Editing a nanobody against a RelE/ParE family toxin

A phenylalanine sits in the middle of a proline- and glycine-rich loop on the target, a bacterial RelE/ParE family toxin from a type II toxin-antitoxin system. The starting nanobody was modelled against this loop. All structures and binding effects described here were computed, and none was measured.

Target sequence: MAYAISYAASAATTLRKLGQRTARRLREAIGKLARAPRPPGFIQLKGGAGEMRIWVGDHRVIYEILDGEPVIMVPRIGHRREVYR

Starting nanobody: QVQLQESGGGLVQPGGSLRLSCAASGSVSGIESVGWYRQPPGKQREWVATINRDGTTYYADSVKGRFAISRDNAKNTVYLQMNDLKPEDTAVYYCNAALRDDNSWGQGTQVTVSS

Structure prediction before any mutation:
Amino acid sequence: MAYAISYAASAATTLRKLGQRTARRLREAIGKLARAPRPPGFIQLKGGAGEMRIWVGDHRVIYEILDGEPVIMVPRIGHRREVYR
Amino acid sequence: QVQLQESGGGLVQPGGSLRLSCAASGSVSGIESVGWYRQPPGKQREWVATINRDGTTYYADSVKGRFAISRDNAKNTVYLQMNDLKPEDTAVYYCNAALRDDNSWGQGTQVTVSS
């Protein structure tokens, strides 16, 4: 099954602000979720139907699998240091 | 840093069973989940099963009902029990430990299901 990829506005803005090479790497990795939503290194952040996380370089991608759509929803992308200081 | 060592692969007839082991050493307290992945000959690596820190398990549709992932915390080892094996299950099987900000691979173990 292939999922559509959907970005929340804040995640899309983050991608636009990143350097070209970093943004390309992120878009490529996120695009692969469409056919393989549980890549190596993924973590489910909460039990049940909660958010998942992967790392792409120094950036954390938060996403959800919405099987009924089917859609991969990406609400957040952040640098490893930005959210937990 | 976490080191992973797979074992338990081999040659088996269709319908047979194997149990794979993934022994973890090093900074094992940082492991958030362990997953099994496989790479069939000439194909891309694909996800098989995952066990989270809290014990919750997830399976790819192709293996549900036939494979079971489990963990022995005293041995820092994750197992993949593979039952009712089919030729399509032939692959190199890898375990992957997901950590907070990295992940670690084993070197793989070959499973061959030959009719």
């Amino acid at each position: 099954m292939a999922y559509a990829i959907s970005y929340a506005a804040s995640a899309a803005t983050t991608l636009r602000k990143l350097g070209q090479r970093t943004a390309r790497r992120l878009r490529e990795a996120i695009g692969k979720l469409a056919r393989a939503p549980r890549p190596p290194g993924f973590i489910q952040l909460k039990g049940g139907a909660g958010e998942m996380r992967i790392w792409v370089g120094d950036h954390r991608v938060i996403y959800e699998i919405l099987d009924g759509e089917p859609v991969i929803m990406v609400p957040r992308i952040g640098h490893r240091r930005e959210v937990y200081r | 840093q976490v080191q992973l060592q797979e074992s338990g692969g081999g040659l088996v007839q269709p319908g047979g069973s194997l149990r794979l082991s993934c022994a973890a050493s090093g900074s094992v307290s940082g492991i958030e989940s362990v997953g099994w992945y496989r790479q069939p000959p000439g194909k891309q690596r694909e996800w098989v099963a995952t066990i989270n820190r809290d014990g919750t398990t997830y399976y790819a549709d192709s293996v549900k009902g036939r494979f079971a992932i489990s963990r022995d915390n005293a041995k820092n080892t994750v197992y993949l029990q593979m039952n009712d094996l089919k030729p399509e299950d032939t692959a190199v099987y890898y375990c992957n430990a997901a950590l907070r900000d990295d992940n670690s691979w084993g070197q793989g173990t070959q499973v061959t299901v030959s009719s």

Residues are numbered sequentially along each chain, without an antibody numbering scheme. The target's loop ran from Arg38 through Phe42 to Lys46, with Arg53 and Trp55 on a nearby strand and Arg80 on a helix. The binder met it with its three complementarity-determining regions (CDRs) and its framework. Each mutant was made from the best design so far and compared with it, and its edits were kept only if it improved on that design.

In the model, S33A seemed to leave affinity about where it was. The binder's Ser33, in CDR1, had hydrogen-bonded to the backbone of target Phe42, which alanine only grazed. Binder Ala98 also lost touch with target Ile43, but binder Glu32 gained a salt bridge to target Arg53, perhaps offsetting the losses. Serine stayed.

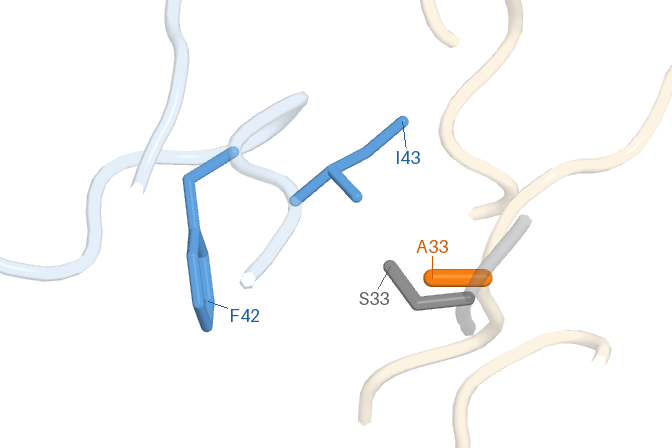
S33A beside target Phe42 and Ile43, with the old side chain gray, the new one orange and target residues blue. Each close-up shows one of several predicted models, with close polar atoms joined by dashes; the text goes by what most predictions agree on, which may be fewer bonds.

The predicted outcome of T50L, N96D and R100E together was a loss of binding. In CDR2, Thr50 had rested against target Phe42. In CDR3, Asn96 had touched target Pro40 and hydrogen-bonded to the backbone of Gly41, while Arg100 had bonded through its own backbone to target Arg53 and Trp55. The mutant could not be placed reliably, and no single edit could be blamed.

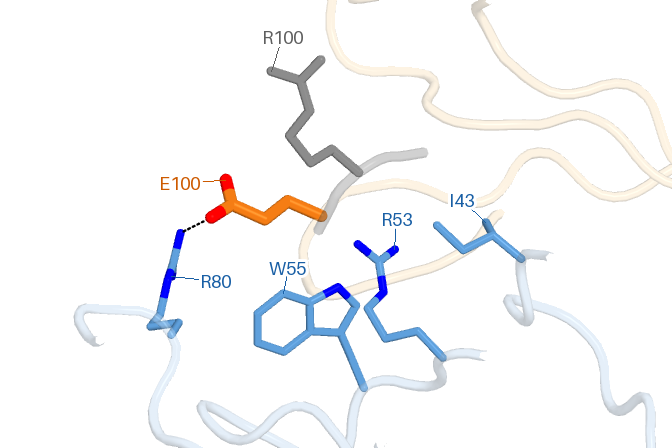
R100E with target Ile43, Arg53, Trp55 and Arg80.

Introduced alone, R100F was a predicted setback for binding. Phenylalanine could in principle have made the same backbone hydrogen bonds to the target's strand as arginine, yet no dependable complex emerged. The old contacts did not explain the loss.

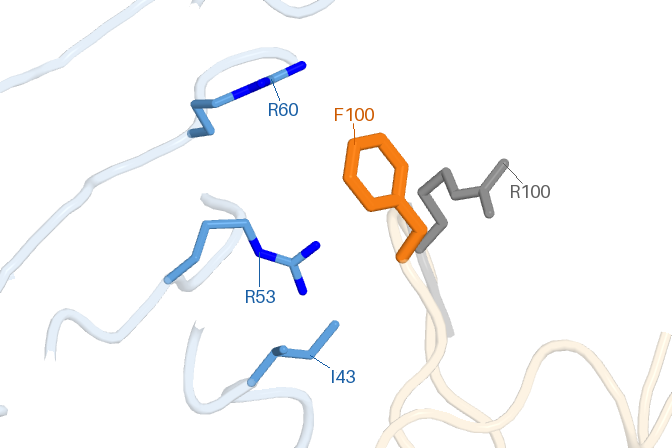
R100F with target Ile43, Arg53 and Arg60.

Together, G30S, T50Q and N96S were predicted to favor complex formation. The longer Gln50 kept threonine's contact with target Phe42 and added hydrogen bonds to the backbone of Phe42 and Gln44. Ser96 gave up the bond to target Gly41 and only brushed Pro40, while CDR1 position 30 had no steady contact before or after.

The binder also shifted. Its Glu32 paired with target Arg53, its Ser33 settled against Ile43 and its Asn52 bonded to the backbone of Gln44. Its Tyr37 lost packing against the target's prolines, and its Tyr58 lost a hydrogen bond to Gln44. Glutamine's amide suited the exposed loop backbone, but the credit belonged to the set, and all three edits were carried forward.

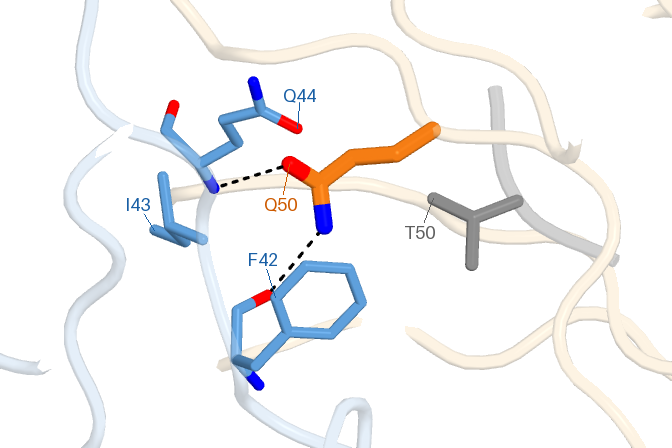
T50Q with target Phe42, Ile43 and Gln44.

With Y58D and N103A in place, the modelled binder fell far short of the best design so far. Tyr58 in CDR2 had lain against target Gln44, and Asn103 in CDR3 against target Pro40. Both replacements were smaller and may have stripped away useful surface, though the mutant's position was too uncertain to tell.

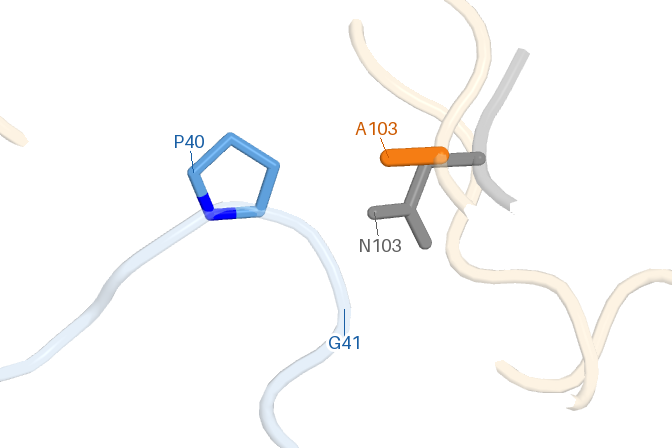
N103A with target Pro40 and Gly41.

As a result of N103Y, predicted affinity was gained. Where asparagine had touched only target Pro40, tyrosine covered Gly41 too. Aromatic rings stack well on proline and on the open backbone of glycine, which probably helped. Binder Ala98 regained contact with target Ile43, and binder Arg100 its backbone bond to Trp55, although binder Asp101 came near the like-charged target Asp58. Tyr103 was kept.

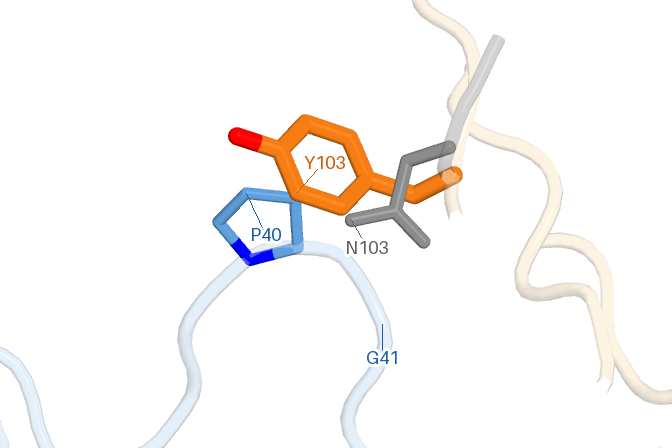
N103Y with target Pro40 and Gly41.

The combination of S33R, Y58K and S96I seemed to leave predicted affinity far lower. The binder's Ser33 had touched target Ile43, its Tyr58 had met Gln44, and its Ser96 had skimmed Pro40. No reliable complex formed in the model. Crowding at the former serines, or added positive charge near an arginine-rich site, could have been responsible.

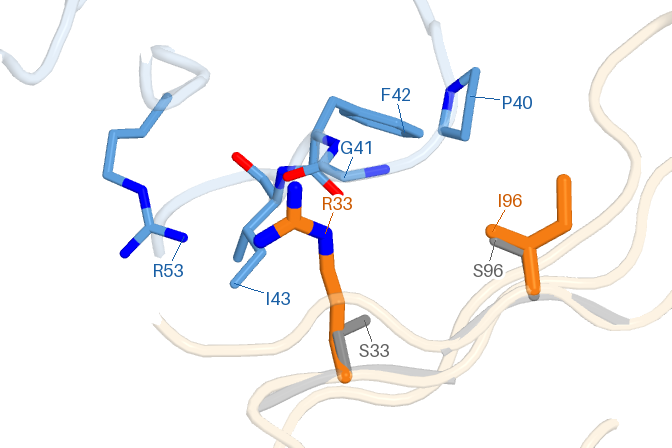
S96I and S33R laid onto the earlier design's pose, with target Pro40, Gly41, Phe42, Ile43 and Arg53.

The computed outcome of A98H was a large loss of binding. Ala98, in CDR3, had fitted against target Gly41 and Ile43, and the histidine mutant found no settled position. A methyl group lying so close to the loop probably left no room for a ring.

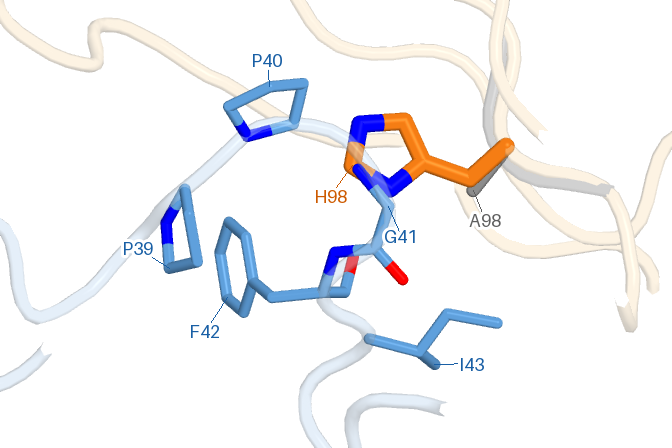
A98H laid onto the earlier design's pose, with target residues Pro39 through Ile43.

Introduced together, Y58W, R100S and D101T were a predicted setback. The binder's Trp58 still met target Gln44. Ser100 kept the backbone bond to target Trp55 but lost arginine's packing there, along with its closeness to the like-charged Arg80. Thr101 still touched Trp55 and escaped repulsion from target Asp58, but gave up the salt bridge to Arg80. Binder Ala98 also left target Ile43. The lost contacts apparently outweighed the relief from like charges.

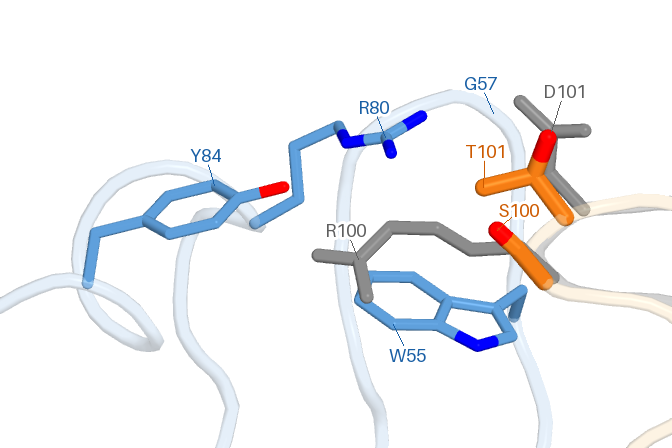
R100S and D101T with target Trp55, Gly57, Arg80 and Tyr84.

The CDR3 edits A98W, D101V and Y103M were predicted to disfavor complex formation strongly, and left the binding geometry unresolved. They put a large ring against target Gly41 and Ile43, removed the charge that had paired with target Arg80, and took the ring off Pro40. Crowding at position 98 would have matched the histidine result, but was not isolated here.

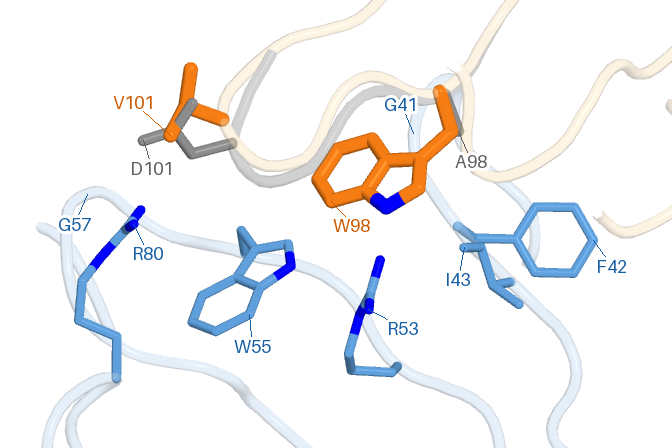
A98W and D101V laid onto the earlier design's pose, with target residues including Gly41, Ile43, Trp55 and Arg80.

With Q50P and Y103F in place, the binder was computed to underperform the best design so far by a wide margin, and could not be positioned with confidence. Proline could not donate glutamine's hydrogen bonds to target Phe42 and Gln44, and may have distorted the binder's strand. Phenylalanine retained a ring for target Pro40 and Gly41, making it the milder change chemically, though it was not tested alone.

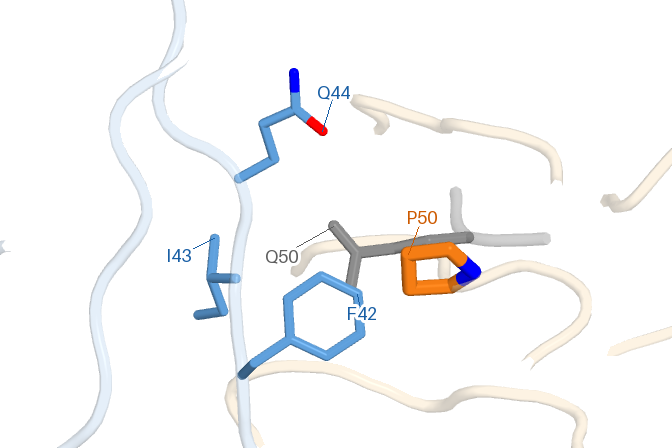
Q50P with target Phe42, Ile43 and Gln44.

As a result of T56S and D101R, predicted affinity rose. CDR2 position 56 only grazed target Lys46 either way. Arg101 kept the contact with target Trp55 and replaced repulsion from target Asp58 with a salt bridge. It gave up the bridge to target Arg80 and instead lay against that residue despite their like charges, as arginines can. Binder Arg100 lost its backbone bond to Trp55 but was no longer close to Arg80. The new charge pairing was a plausible cause, though not an isolated one, and both edits were kept.

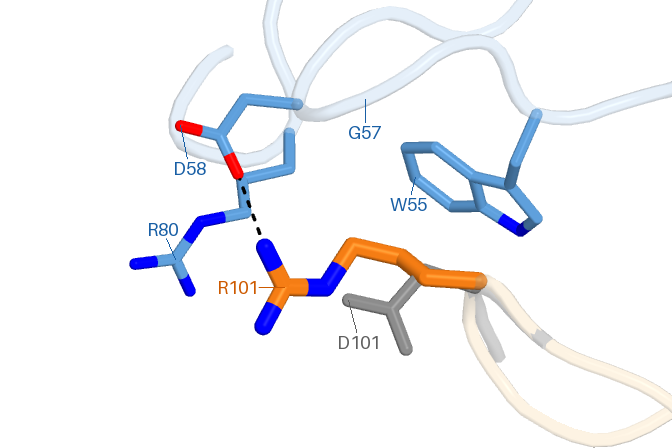
D101R with target Trp55, Gly57, Asp58 and Arg80.

In the model, S33F seemed to leave affinity much lower. Serine had sat against target Ile43, and with phenylalanine no trustworthy arrangement was found. Since alanine had been tolerated in the starting design, excess bulk was a likelier cause than the missing hydroxyl.

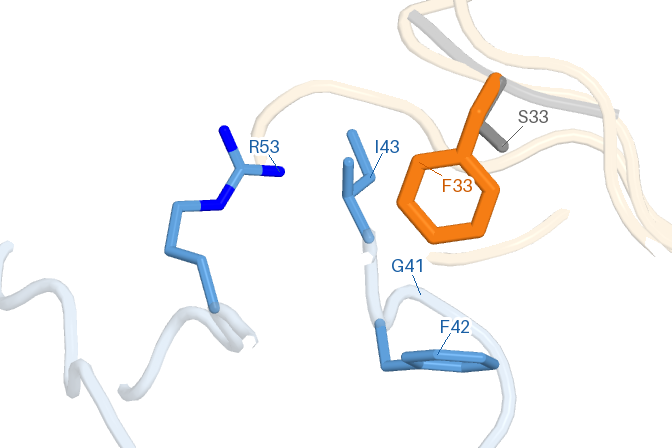
S33F laid onto the earlier design's pose, with target Gly41, Phe42, Ile43 and Arg53.

The predicted outcome of S96D was a large loss of binding, with no well-defined complex. Serine had made only glancing contact with target Pro40. The similarly sized asparagine had fitted here at the start, so the trouble was probably aspartate's charge, buried beside the loop without a partner.

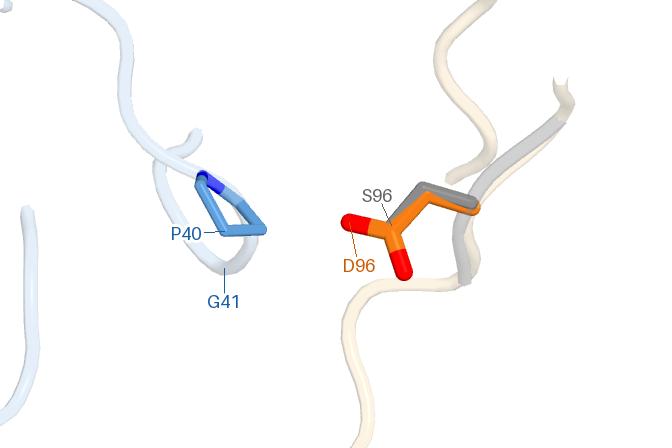
S96D with target Pro40 and Gly41.

Introduced into this binder, Q50H was a major predicted setback. Histidine still touched target Phe42, but lost glutamine's backbone hydrogen bonds and the contact it had by then made with Ile43. The binder's Ser33, Asn52 and Arg101 lost their links to target Ile43, Gln44 and Asp58, respectively. Renewed contacts from binder Tyr37 to the target's prolines and from Arg100 to Trp55 evidently did not compensate.

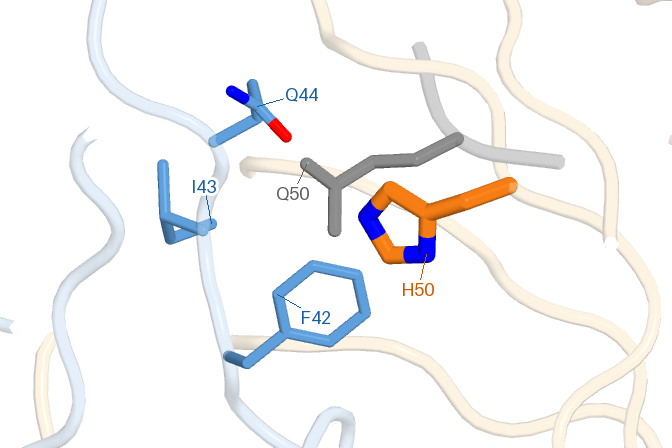
Q50H with target Phe42, Ile43 and Gln44.

L99A was predicted to favor complex formation. Neither leucine nor alanine at this CDR3 position made steady contact with the target, so the contacts did not explain the gain. An effect on the shape of CDR3 was possible. Ala99 was carried forward.

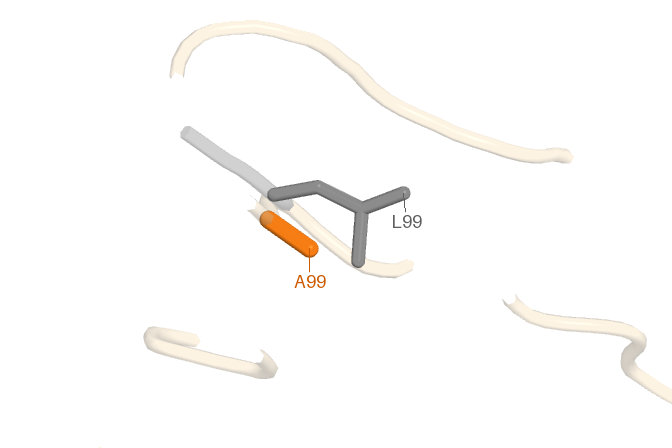
L99A, with no target residue close enough to be drawn.

With Q50Y in place, the modelled binder fell well behind the best design so far. Tyrosine lay against target Phe42, Ile43 and Gln44 and kept a hydrogen bond to the Gln44 backbone, but lost the one to Phe42. Binder Ser33 parted from target Ile43, while binder Arg101 gained a bond to the backbone of Gly57. As with histidine, a rigid ring seemed a poor substitute for glutamine's flexible amide.

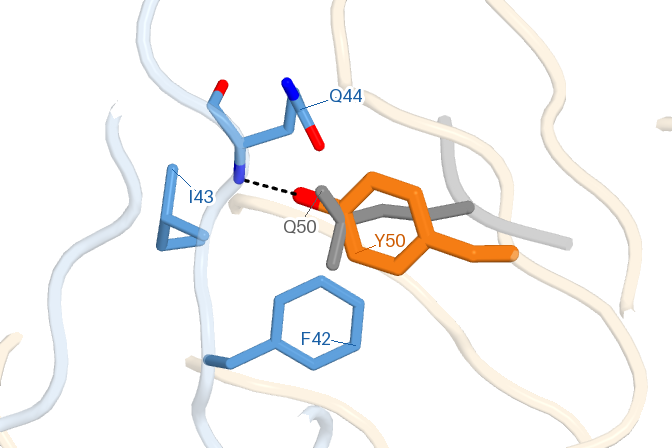
Q50Y with target Phe42, Ile43 and Gln44.

As a result of E32Q, S33W and Y103R, predicted affinity dropped sharply, and the binder's placement became uncertain. The edits removed the charge that CDR1's Glu32 had offered target Arg53, added bulk beside target Ile43, and took the aromatic ring off Pro40 and Gly41. Any of these could have contributed.

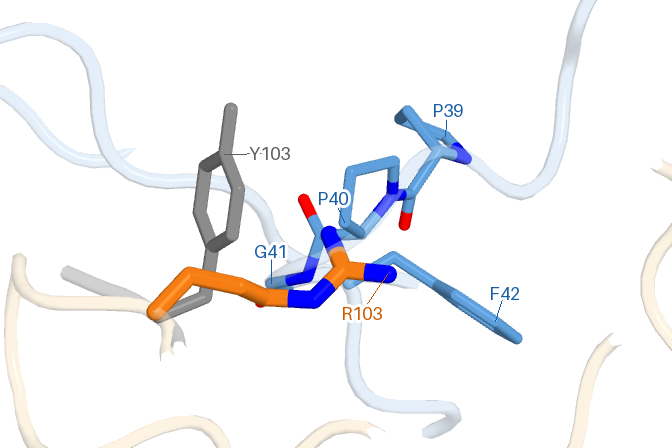
Y103R laid onto the earlier design's pose, with target Pro39, Pro40, Gly41 and Phe42.

S56Y seemed to leave computed affinity essentially unchanged. Tyrosine leaned against target Lys46, which serine had scarcely reached, but contact with a flexible surface lysine was apparently worth little. Serine stayed.

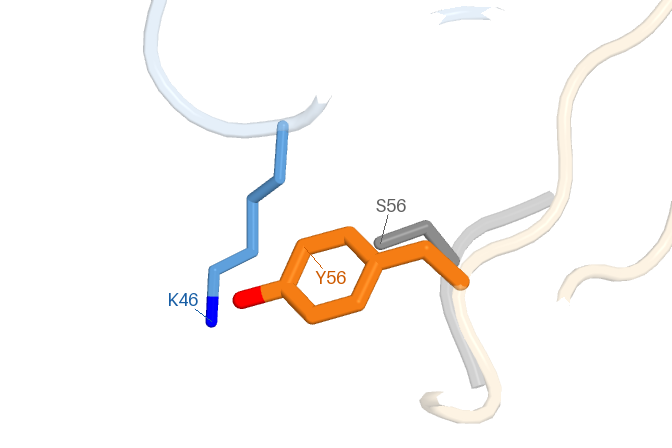
S56Y with target Lys46.

The best design overall carried G30S, T50Q, T56S, N96S, L99A, D101R and N103Y. It was predicted to bind far better than the starting nanobody, with a confidently modelled interface.

Final nanobody: QVQLQESGGGLVQPGGSLRLSCAASGSVSSIESVGWYRQPPGKQREWVAQINRDGSTYYADSVKGRFAISRDNAKNTVYLQMNDLKPEDTAVYYCSAAARRDYSWGQGTQVTVSS

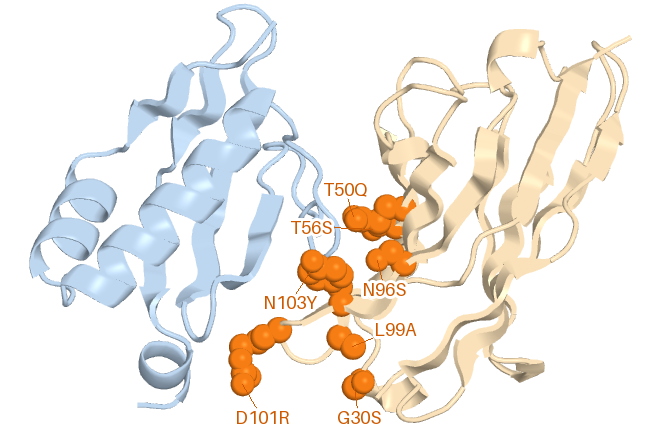
The final complex, with the target pale blue, the binder pale orange and the side chains that differ from the start as orange spheres.

The predictions favored a binder that followed the target's loop closely from Arg38 to Gln44. Glutamine at binder position 50 hydrogen-bonded to the backbone of target Phe42 and Gln44, with Asn52 and Tyr58 also holding Gln44. Tyrosine at binder position 103 covered target Pro40 and Gly41, while framework Tyr37, Trp47 and Trp105, never edited, supplied further aromatic contact along the loop. Beyond it, the favored design paired binder Glu32 with target Arg53, and set binder Arg101 against target Trp55 and Asp58.

The predictions also favored small side chains at binder positions 33 and 98, a small uncharged one at 96, and alanine over leucine at 99, while extra bulk at 56 brought no clear benefit. They argued against rings at 33, 50 and 98, aspartate at 96 and phenylalanine at 100.